Antibody Fv variants against RNA polymerase subunit omega

The site on DNA-directed RNA polymerase subunit omega, from the PVC group, posed a mixed chemical problem. A helix carried acidic and basic side chains close together, and the nearby loops placed hydrophobic residues among further charges. Every binding outcome and structure here came from computation rather than experiment.

Target sequence: MIEALKSDEIVQKVGGRFRLTALIQKRLGEIIDGARPLVERNGMSDLEIVIEEIMQDKITINDGTGGDA

Starting Fv: VH: EVQLVESGGGLVQPGGSLRLSCAASGFTLTNYIMNWVRQAPGKGLEWVGEIMVSGDTETTHYAESVKGRFTISRDDSKNSLYLQMNSLKTEDTAVYYCARYEVVFSVLSPSSHYLDPWGQGTTVTVSS VL: DIVMTQTPLSLSVTPGQPASISCKSSQSLTASNGTTFLNWVLQKPGQSPQRLIYEASKRASGVPDRFSGSGSGTDFTLKISRVEAEDVGVYYCMQLKGLATFGQGTKLEIK

Modelled complex:
């Protein structure tokens, strides 16, 4: 298990375990389908890349209330 | 409040060098992939290169037309991006823009990927 | 590199008439989860590029609803239902699935 997933930090950063699971699932699918990572691969698995993207704040979470409707 | 401002353009002879700057405000530059895009007079937009920061390291990629001549770098203390252009050619004459790559996730919809903001551009003229 | 091909490259439209611009990519821009990496960017005369349409069909803030985007996979369309004078400029499709690449641009003029 990736160490970042064992702490509350990542859950707190995204605002809940359900939101975290949804973000991971969607972004992981994009990476698997050939989308470029937002962090260096450095030998990481696709799942590790997604976790690192979240931890480095590379992905902004929008709850649907933003102005870019 | 999120803003990018390019500077450093000018007139230079072929074979010369020039360094462009892109100052970011309203966001932390290292959290985003940053891009340089150029536009030759009367022509379309052409991607030049990018810099992706990961922790204390960085990865850069360049268009084939500039690879080996152009180098993207950053100065975190000034929240600024740079484009060092060496061995300039007349075909490098263009307006140079910086742009921020943003990824927005929503639980109920697919992720959105776009470039925003764009800077105002800085003009480089390479002529003898 | 993912190649983006726009047609037409130039378009002259009577005010109030519709306009349509096509963009084709050399690879699919749609992920299996529905994410689409296709953007439309507008450059008005004398201005820097600005975000117009993202996710193939979503309008950026402040973009009038006469602009609509559609398409998936490799084929995308931007439509303006009723062209106005303020719509003049060059329209680019752009993809962000890989390293960014742009279509050639479509210059929209009022005749």
């Amino acid at each position: 298990m990736i160490e970042a997933l064992k702490s509350d930090e990542i859950v707190q950063k995204v605002g809940g375990r359900f939101r975290l699971t949804a973000l991971i699932q969607k972004r992981l699918g994009e990476i698997i389908d050939g989308a470029r990572p937002l962090v260096e691969r450095n030998g990481m698995s696709d799942l590790e890349i997604v976790i690192e993207e979240i931890m480095q704040d590379k992905i902004t979470i929008n709850d649907g209330t933003g102005g870019d409707a | 409040e999120v803003q990018l401002v390019e500077s450093g353009g000018g007139l230079v002879q072929p074979g010369g060098s020039l360094r462009l700057s892109c100052a970011a405000s309203g966001f932390t530059l290292t959290n985003y992939i940053m891009n340089w895009v150029r536009q030759a007079p009367g022509k379309g937009l052409e991607w030049v290169g990018e810099i992706m920061v990961s922790g204390d390291t960085e990865t850069t990629h360049y268009a084939e037309s500039v690879k080996g001549r152009f180098t993207i770098s950053r100065d975190d203390s000034k929240n600024s991006l740079y484009l060092q252009m060496n061995s300039l050619k007349t075909e490098d004459t263009a307006v140079y823009y910086c742009a921020r790559y943003e990824v927005v996730f929503s639980v109920l919809s697919p992720s959105s990927h776009y470039l925003d903001p764009w800077g105002q551009g800085t003009t480089v003229t390479v002529s003898s | 590199d993912i190649v983006m091909t726009q047609t037409p490259l130039s378009l002259s439209v009577t005010p109030g008439q519709p306009a349509s611009i096509s963009c084709k990519s050399s690879q699919s821009l749609t992920a299996s989860n529905g994410t689409t990496f296709l953007n439309w960017v507008l450059q008005k005369p004398g201005q820097s590029p600005q975000r117009l349409i993202y996710e193939a069909s979503k309008r950026a803030s402040g973009v009038p609803d006469r602009f609509s985007g559609s398409g998936s996979g490799t084929d995308f369309t931007l439509k303006i239902s009723r062209v106005e004078a303020e719509d003049v400029g060059v329209y680019y499709c752009m993809q962000l699935k890989g390293l960014a690449t742009f279509g050639q641009g479509t210059k929209l003029e009022i005749k």

Binder residues are marked HC (heavy chain) or LC (light chain), and unmarked residues belong to the target. Numbering is sequential along each chain. Each candidate was built on the incumbent, the best design so far, and its mutations were carried forward only where stated.

Candidate 1. HC N31E, HC Y101V and HC H113E were combined. The CDR-H1 asparagine had grazed Q56, D57 and K58; in CDR-H3, the tyrosine had rested on L38 and the histidine had hydrogen-bonded to E30. This variant was predicted to bind less tightly than the starting design. No reliable pose emerged, so lost packing on L38 and repulsion from E30 remained conjectures.

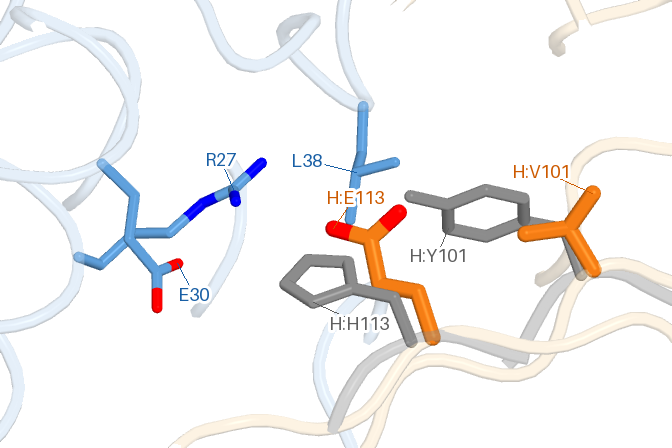
HC H113E and HC Y101V, with old side chains gray, new ones orange, and target R27, E30 and L38 blue. Throughout, dashed lines are the polar contacts of just the one model drawn; some don't hold up in repeat predictions, and the text doesn't count them.

Candidate 2. HC N31S shortened the same asparagine, and HC M52L replaced a CDR-H2 methionine lying against L38 and V39. In this variant, the modelled interaction was preserved. Leucine kept both hydrophobic contacts and serine stayed peripheral, which probably made the pair tolerable, although HC F105 lost contact with I61.

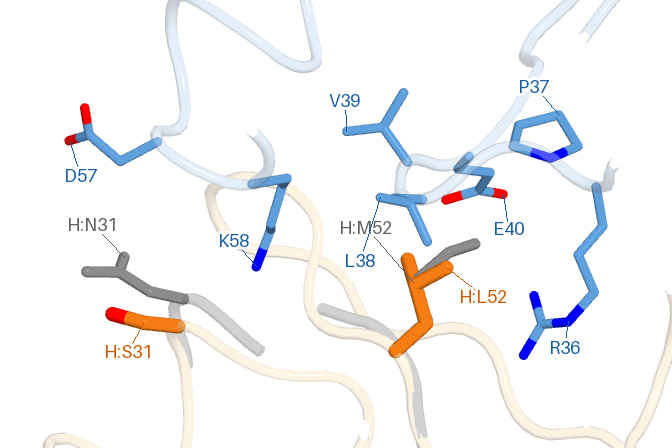
HC M52L and HC N31S, with target L38, V39, D57 and K58.

Candidate 3. HC S54P, LC N33Y and LC G98L came together. The CDR-H2 serine had contacted V39 and E40, the CDR-L1 asparagine had hydrogen-bonded to the K26 backbone, and the CDR-L3 glycine had skimmed R36. Computed against the incumbent, the outcome was positive for binding, and all three were carried forward. Tyrosine lay against Q25 and K26 and hydrogen-bonded to Q25, while proline and leucine made only glancing contacts. The ring's coverage of the helix was a plausible contributor, though this candidate did not isolate it.

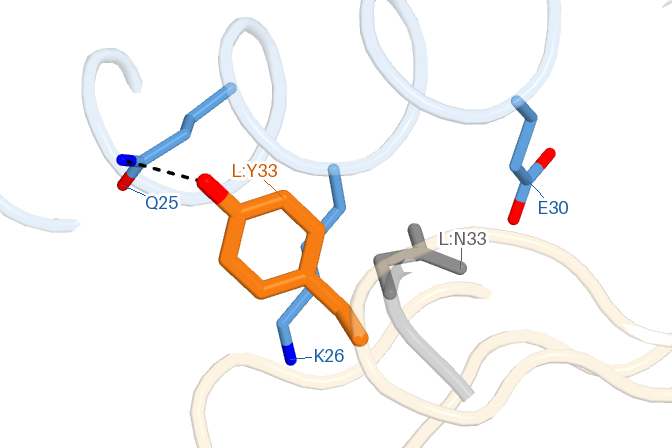
LC N33Y, with target Q25, K26 and E30.

Candidate 4. HC Y101F removed the hydroxyl from the ring on L38, and LC L98F enlarged a leucine that had brushed G34 and R36. With both in place, predicted binding was far weaker than for the incumbent. The complex could not be modelled with confidence, leaving open whether the missing hydroxyl or the added bulk mattered.

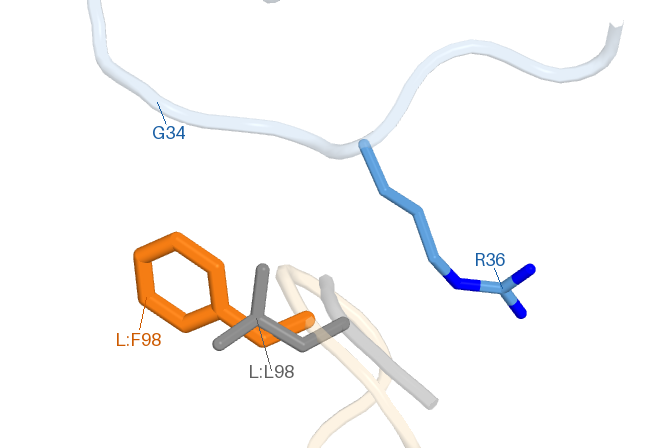
LC L98F, with target G34 and R36.

Candidate 5. HC P54S restored serine where proline had grazed Q56 and K58. LC Y54N replaced a framework tyrosine that had rested on G67 and hydrogen-bonded to its backbone. The bottom line was improved predicted binding, and both were kept. Serine met V39 and E40 and hydrogen-bonded to the E40 backbone, neighboring HC G55 bonded to Q56, and the asparagine had no stable target contact. Serine can donate hydrogen bonds where proline cannot, which may have suited this loop, but either mutation could have been responsible.

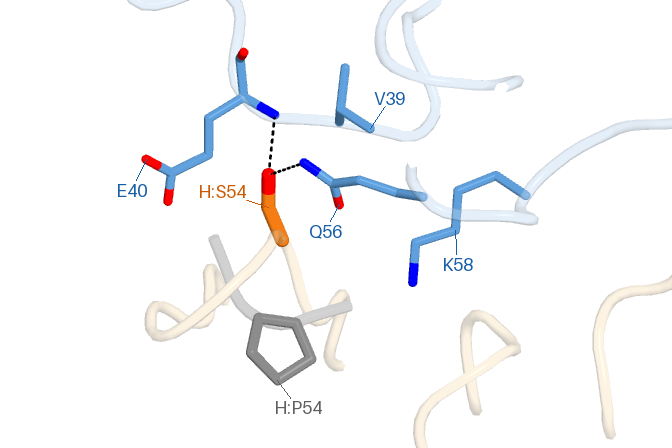
HC P54S, with target V39, E40, Q56 and K58.

Candidate 6. LC Y33N alone removed the ring lying on Q25 and K26. This variant was expected to bind less tightly than the incumbent. Asparagine recovered its bond to the K26 backbone, but LC A31 lost contact with E30 and LC S32 with G29. Broad aromatic packing apparently served this helix better than a small polar group, perhaps also by seating the neighboring residues.

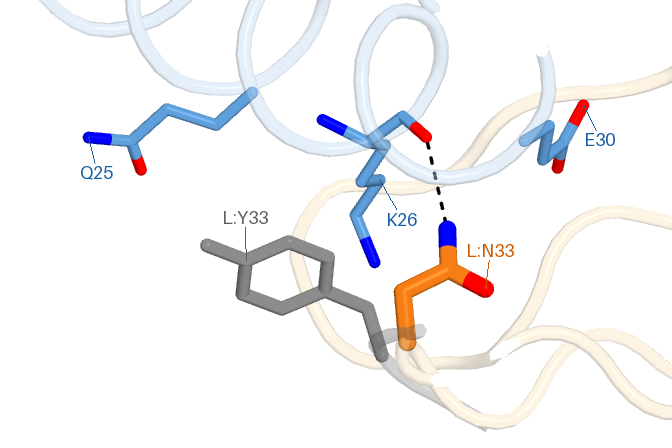
LC Y33N, with target Q25, K26 and E30.

Candidate 7. HC N31D put a negative charge where asparagine had only brushed K58. In this variant, the computed interaction was essentially unchanged. Aspartate also merely brushed the lysine and formed no salt bridge, suggesting that the position was too peripheral to exploit the opposite charge.

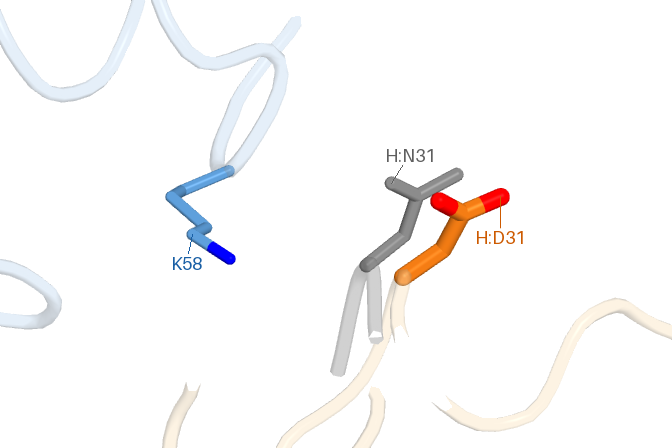
HC N31D, with target K58.

Candidate 8. LC S32R replaced a CDR-L1 serine that had touched G29 and hydrogen-bonded to D33 through backbone and side chain. The computed comparison was positive for binding, and this became the incumbent. Arginine retained the G29 contact and backbone bond, lay along D33 and formed a salt bridge with it. Its reach and charge probably suited this acidic end of the helix, although CDR-H3 contacts also shifted.

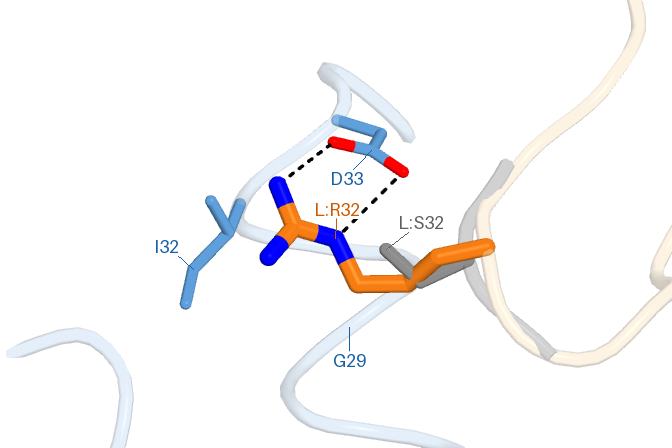
LC S32R, with target G29, I32 and D33.

Candidate 9. HC E102V exchanged a CDR-H3 glutamate that had hydrogen-bonded to T60. With valine in place, predicted binding was stronger, and the mutation was carried forward. Valine only skimmed T60 and A69, so the contacts did not explain the gain. Avoiding a partly desolvated charge, or favoring an extended backbone, might have helped.

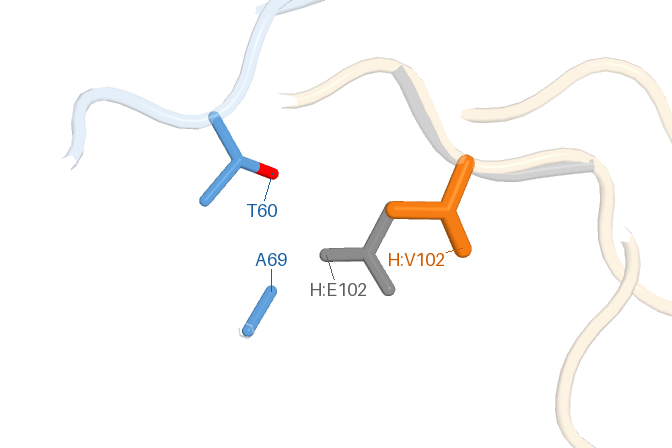
HC E102V, with target T60 and A69.

Candidate 10. HC V107G removed a CDR-H3 side chain resting on R19, at a position whose backbone bonded to K26. On balance, predicted binding was unaffected. Glycine kept the backbone bond, and HC F105 gained contact with R19 while losing it with K26. The valine side chain seemed dispensable, possibly because the loop compensated.

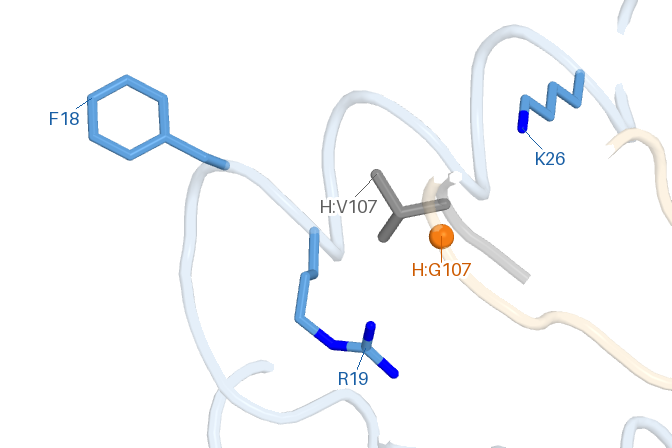
HC V107G, with target F18, R19 and K26.

Candidate 11. HC M52Y, LC T35D and LC L99W were combined. Methionine had covered L38, V39 and E40, the CDR-L1 threonine had hydrogen-bonded to E30, and the CDR-L3 leucine had grazed R36. This variant was predicted to bind less tightly than the incumbent. Tyrosine still met L38 and V39, tryptophan found no stable contact, and aspartate sat close to E30. Replacing a hydrogen bond with like-charge repulsion was a likely cost, though it was not tested alone.

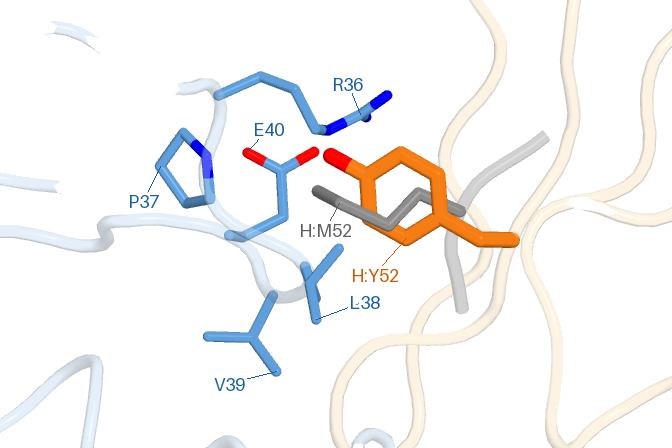
HC M52Y, with the target loop from R36 to E40.

Candidate 12. HC G55S and HC F105L accompanied LC Y33N. The CDR-H2 glycine had bonded to Q56, the CDR-H3 phenylalanine had nestled against A22, L23, K26 and I61, and the tyrosine had covered Q25, K26 and G29. In this variant, the modelled interaction was greatly weakened. Serine added a hydrogen bond to Q56, and asparagine bonded to the K26 backbone. Leucine kept the backbone bonds to T60 and N62 but shifted onto L23, R27 and I59. Losing both rings from the helix probably outweighed the added polar contacts.

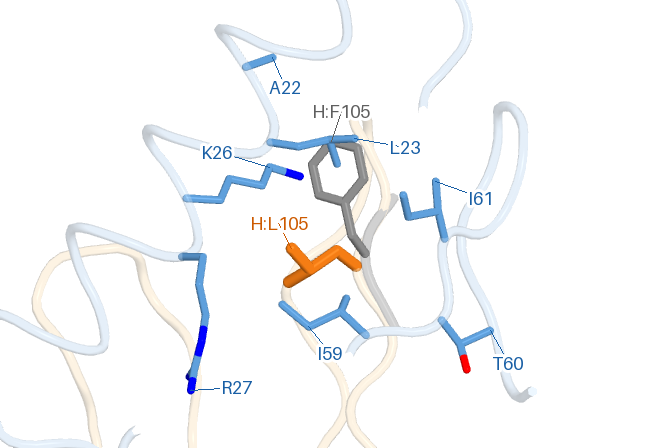
HC F105L, with target A22, L23, K26, R27, I59 and I61.

Candidate 13. HC H113R replaced the histidine hydrogen-bonded to E30. Computed against the incumbent, the outcome was strongly negative for binding. Arginine formed a salt bridge with E30 but approached positively charged R27, and several LC packing contacts disappeared. Repulsion and crowding likely cost more than the ion pair returned.

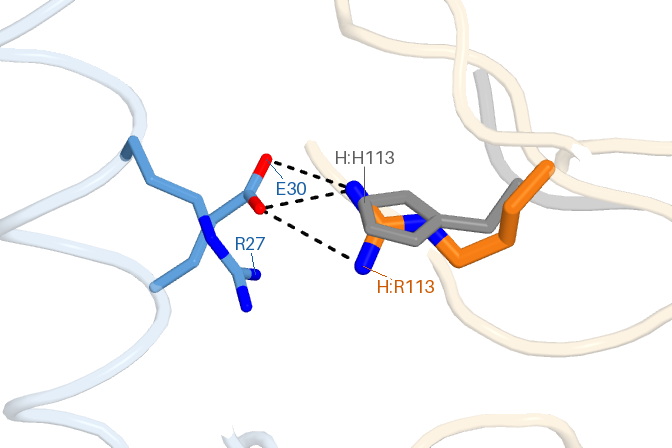
HC H113R, with target R27 and E30.

Candidate 14. HC V102E, HC F105L and HC S109G all fell in CDR-H3. Valine had skimmed T60 and A69, phenylalanine had bridged the helix and I61, and the serine backbone had bonded to K26. With these in place, expected binding was weaker than for the incumbent. Glutamate regained its T60 bond, leucine again moved toward R27 and I59, and glycine kept the K26 bond. Undoing the favorable valine probably contributed, leaving the leucine's share uncertain.

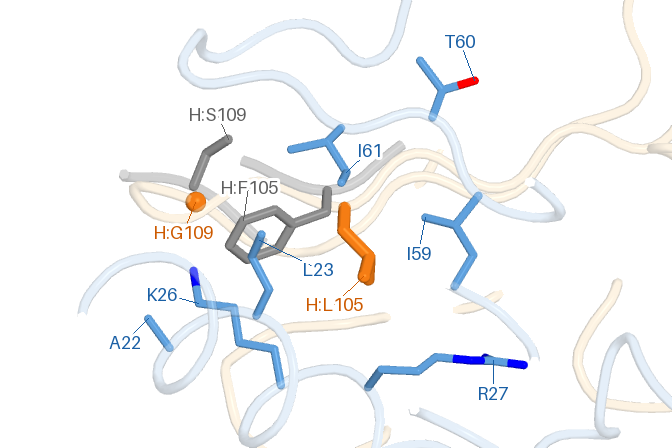
HC F105L and HC S109G, with target L23, K26, R27, I59 and I61.

Candidate 15. HC F105L, LC R32S and LC Y33N replaced the ring between the helix and I61, the arginine paired with D33, and the ring over Q25, K26 and G29. The net result was poorer predicted binding. Leucine shifted as before, serine hydrogen-bonded to D33, and asparagine to the K26 backbone. Both LC residues had been less favorable in single comparisons, so the lost salt bridge and tyrosine packing could have accounted for the decline.

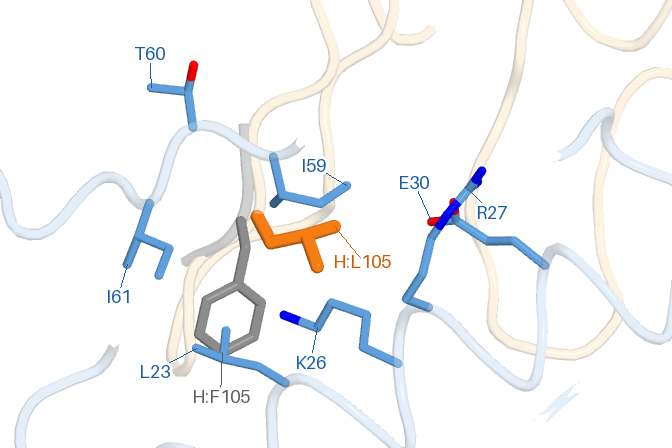
HC F105L, with target L23, K26, R27, E30, I59 and I61.

Candidate 16. HC T30S removed a methyl group from a CDR-H1 residue whose backbone bonded to K58. This variant was predicted to bind about as tightly as the incumbent. Serine kept that bond, which presumably had little need of the methyl.

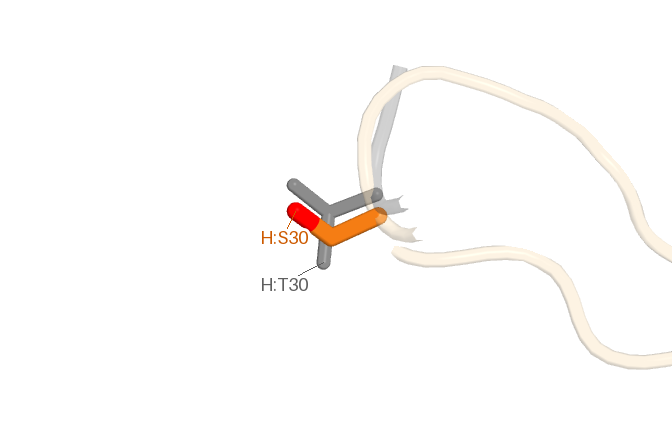
HC T30S, with no target residue near enough to be drawn.

Candidate 17. HC I33E replaced a CDR-H1 isoleucine lying against R36 and L38. In this variant, the computed interaction was weakened. Glutamate only grazed both and formed no salt bridge with R36, while HC M52 and HC T57 lost their E40 contacts. The spot appeared to favor nonpolar packing, perhaps because HC E50 already paired with R36.

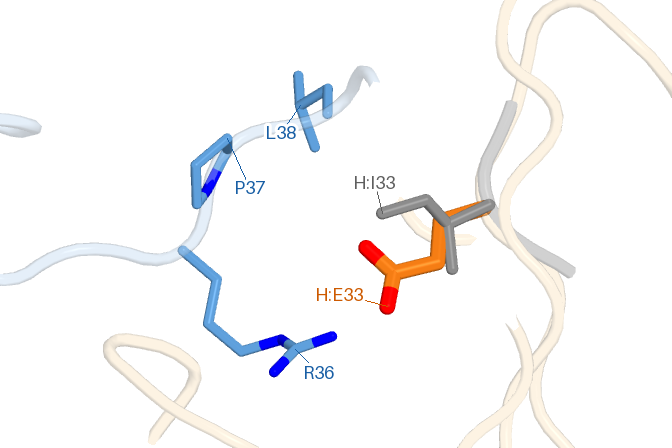
HC I33E, with target R36, P37 and L38.

Candidate 9 was the best overall, ranking far above the start in predicted binding, with a confidently modelled interface. It carried HC E102V, LC S32R, LC N33Y, LC Y54N and LC G98L.

Final Fv: VH: EVQLVESGGGLVQPGGSLRLSCAASGFTLTNYIMNWVRQAPGKGLEWVGEIMVSGDTETTHYAESVKGRFTISRDDSKNSLYLQMNSLKTEDTAVYYCARYVVVFSVLSPSSHYLDPWGQGTTVTVSS VL: DIVMTQTPLSLSVTPGQPASISCKSSQSLTARYGTTFLNWVLQKPGQSPQRLINEASKRASGVPDRFSGSGSGTDFTLKISRVEAEDVGVYYCMQLKLLATFGQGTKLEIK

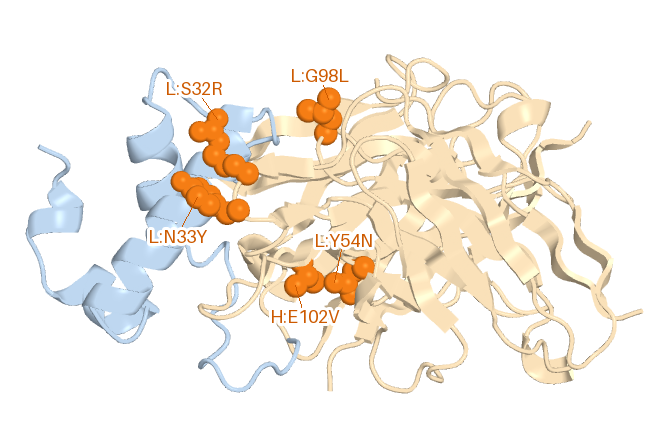
The final complex, with the target pale blue, the binder pale orange, and side chains differing from the start as orange spheres.

Along the target helix, the predictions favored tyrosine at LC 33 over Q25 and K26, and arginine at LC 32 against D33. They favored retaining HC H113 and probably LC T35 as modest-sized hydrogen-bond partners for E30. Phenylalanine at HC 105 looked preferable to leucine, though it was never changed alone, and the backbone of HC V103 and HC F105 paired with the T60 to N62 stretch. Nearby, HC 102 did better as valine than glutamate.

On the R36 to E40 loop, the favored design surrounded L38 with nonpolar surfaces from HC I33, HC M52 and HC Y101, flanked by polar contacts from HC E50, HC S54 and HC T57. The model tolerated conservative changes at HC 30, HC 31 and HC 52, and glycine at HC 107. It argued against an acid at HC 33, arginine at HC 113 and, less certainly, acids beside E30. An added charge was favored where it reached a partner while preserving packing and staying clear of like charges.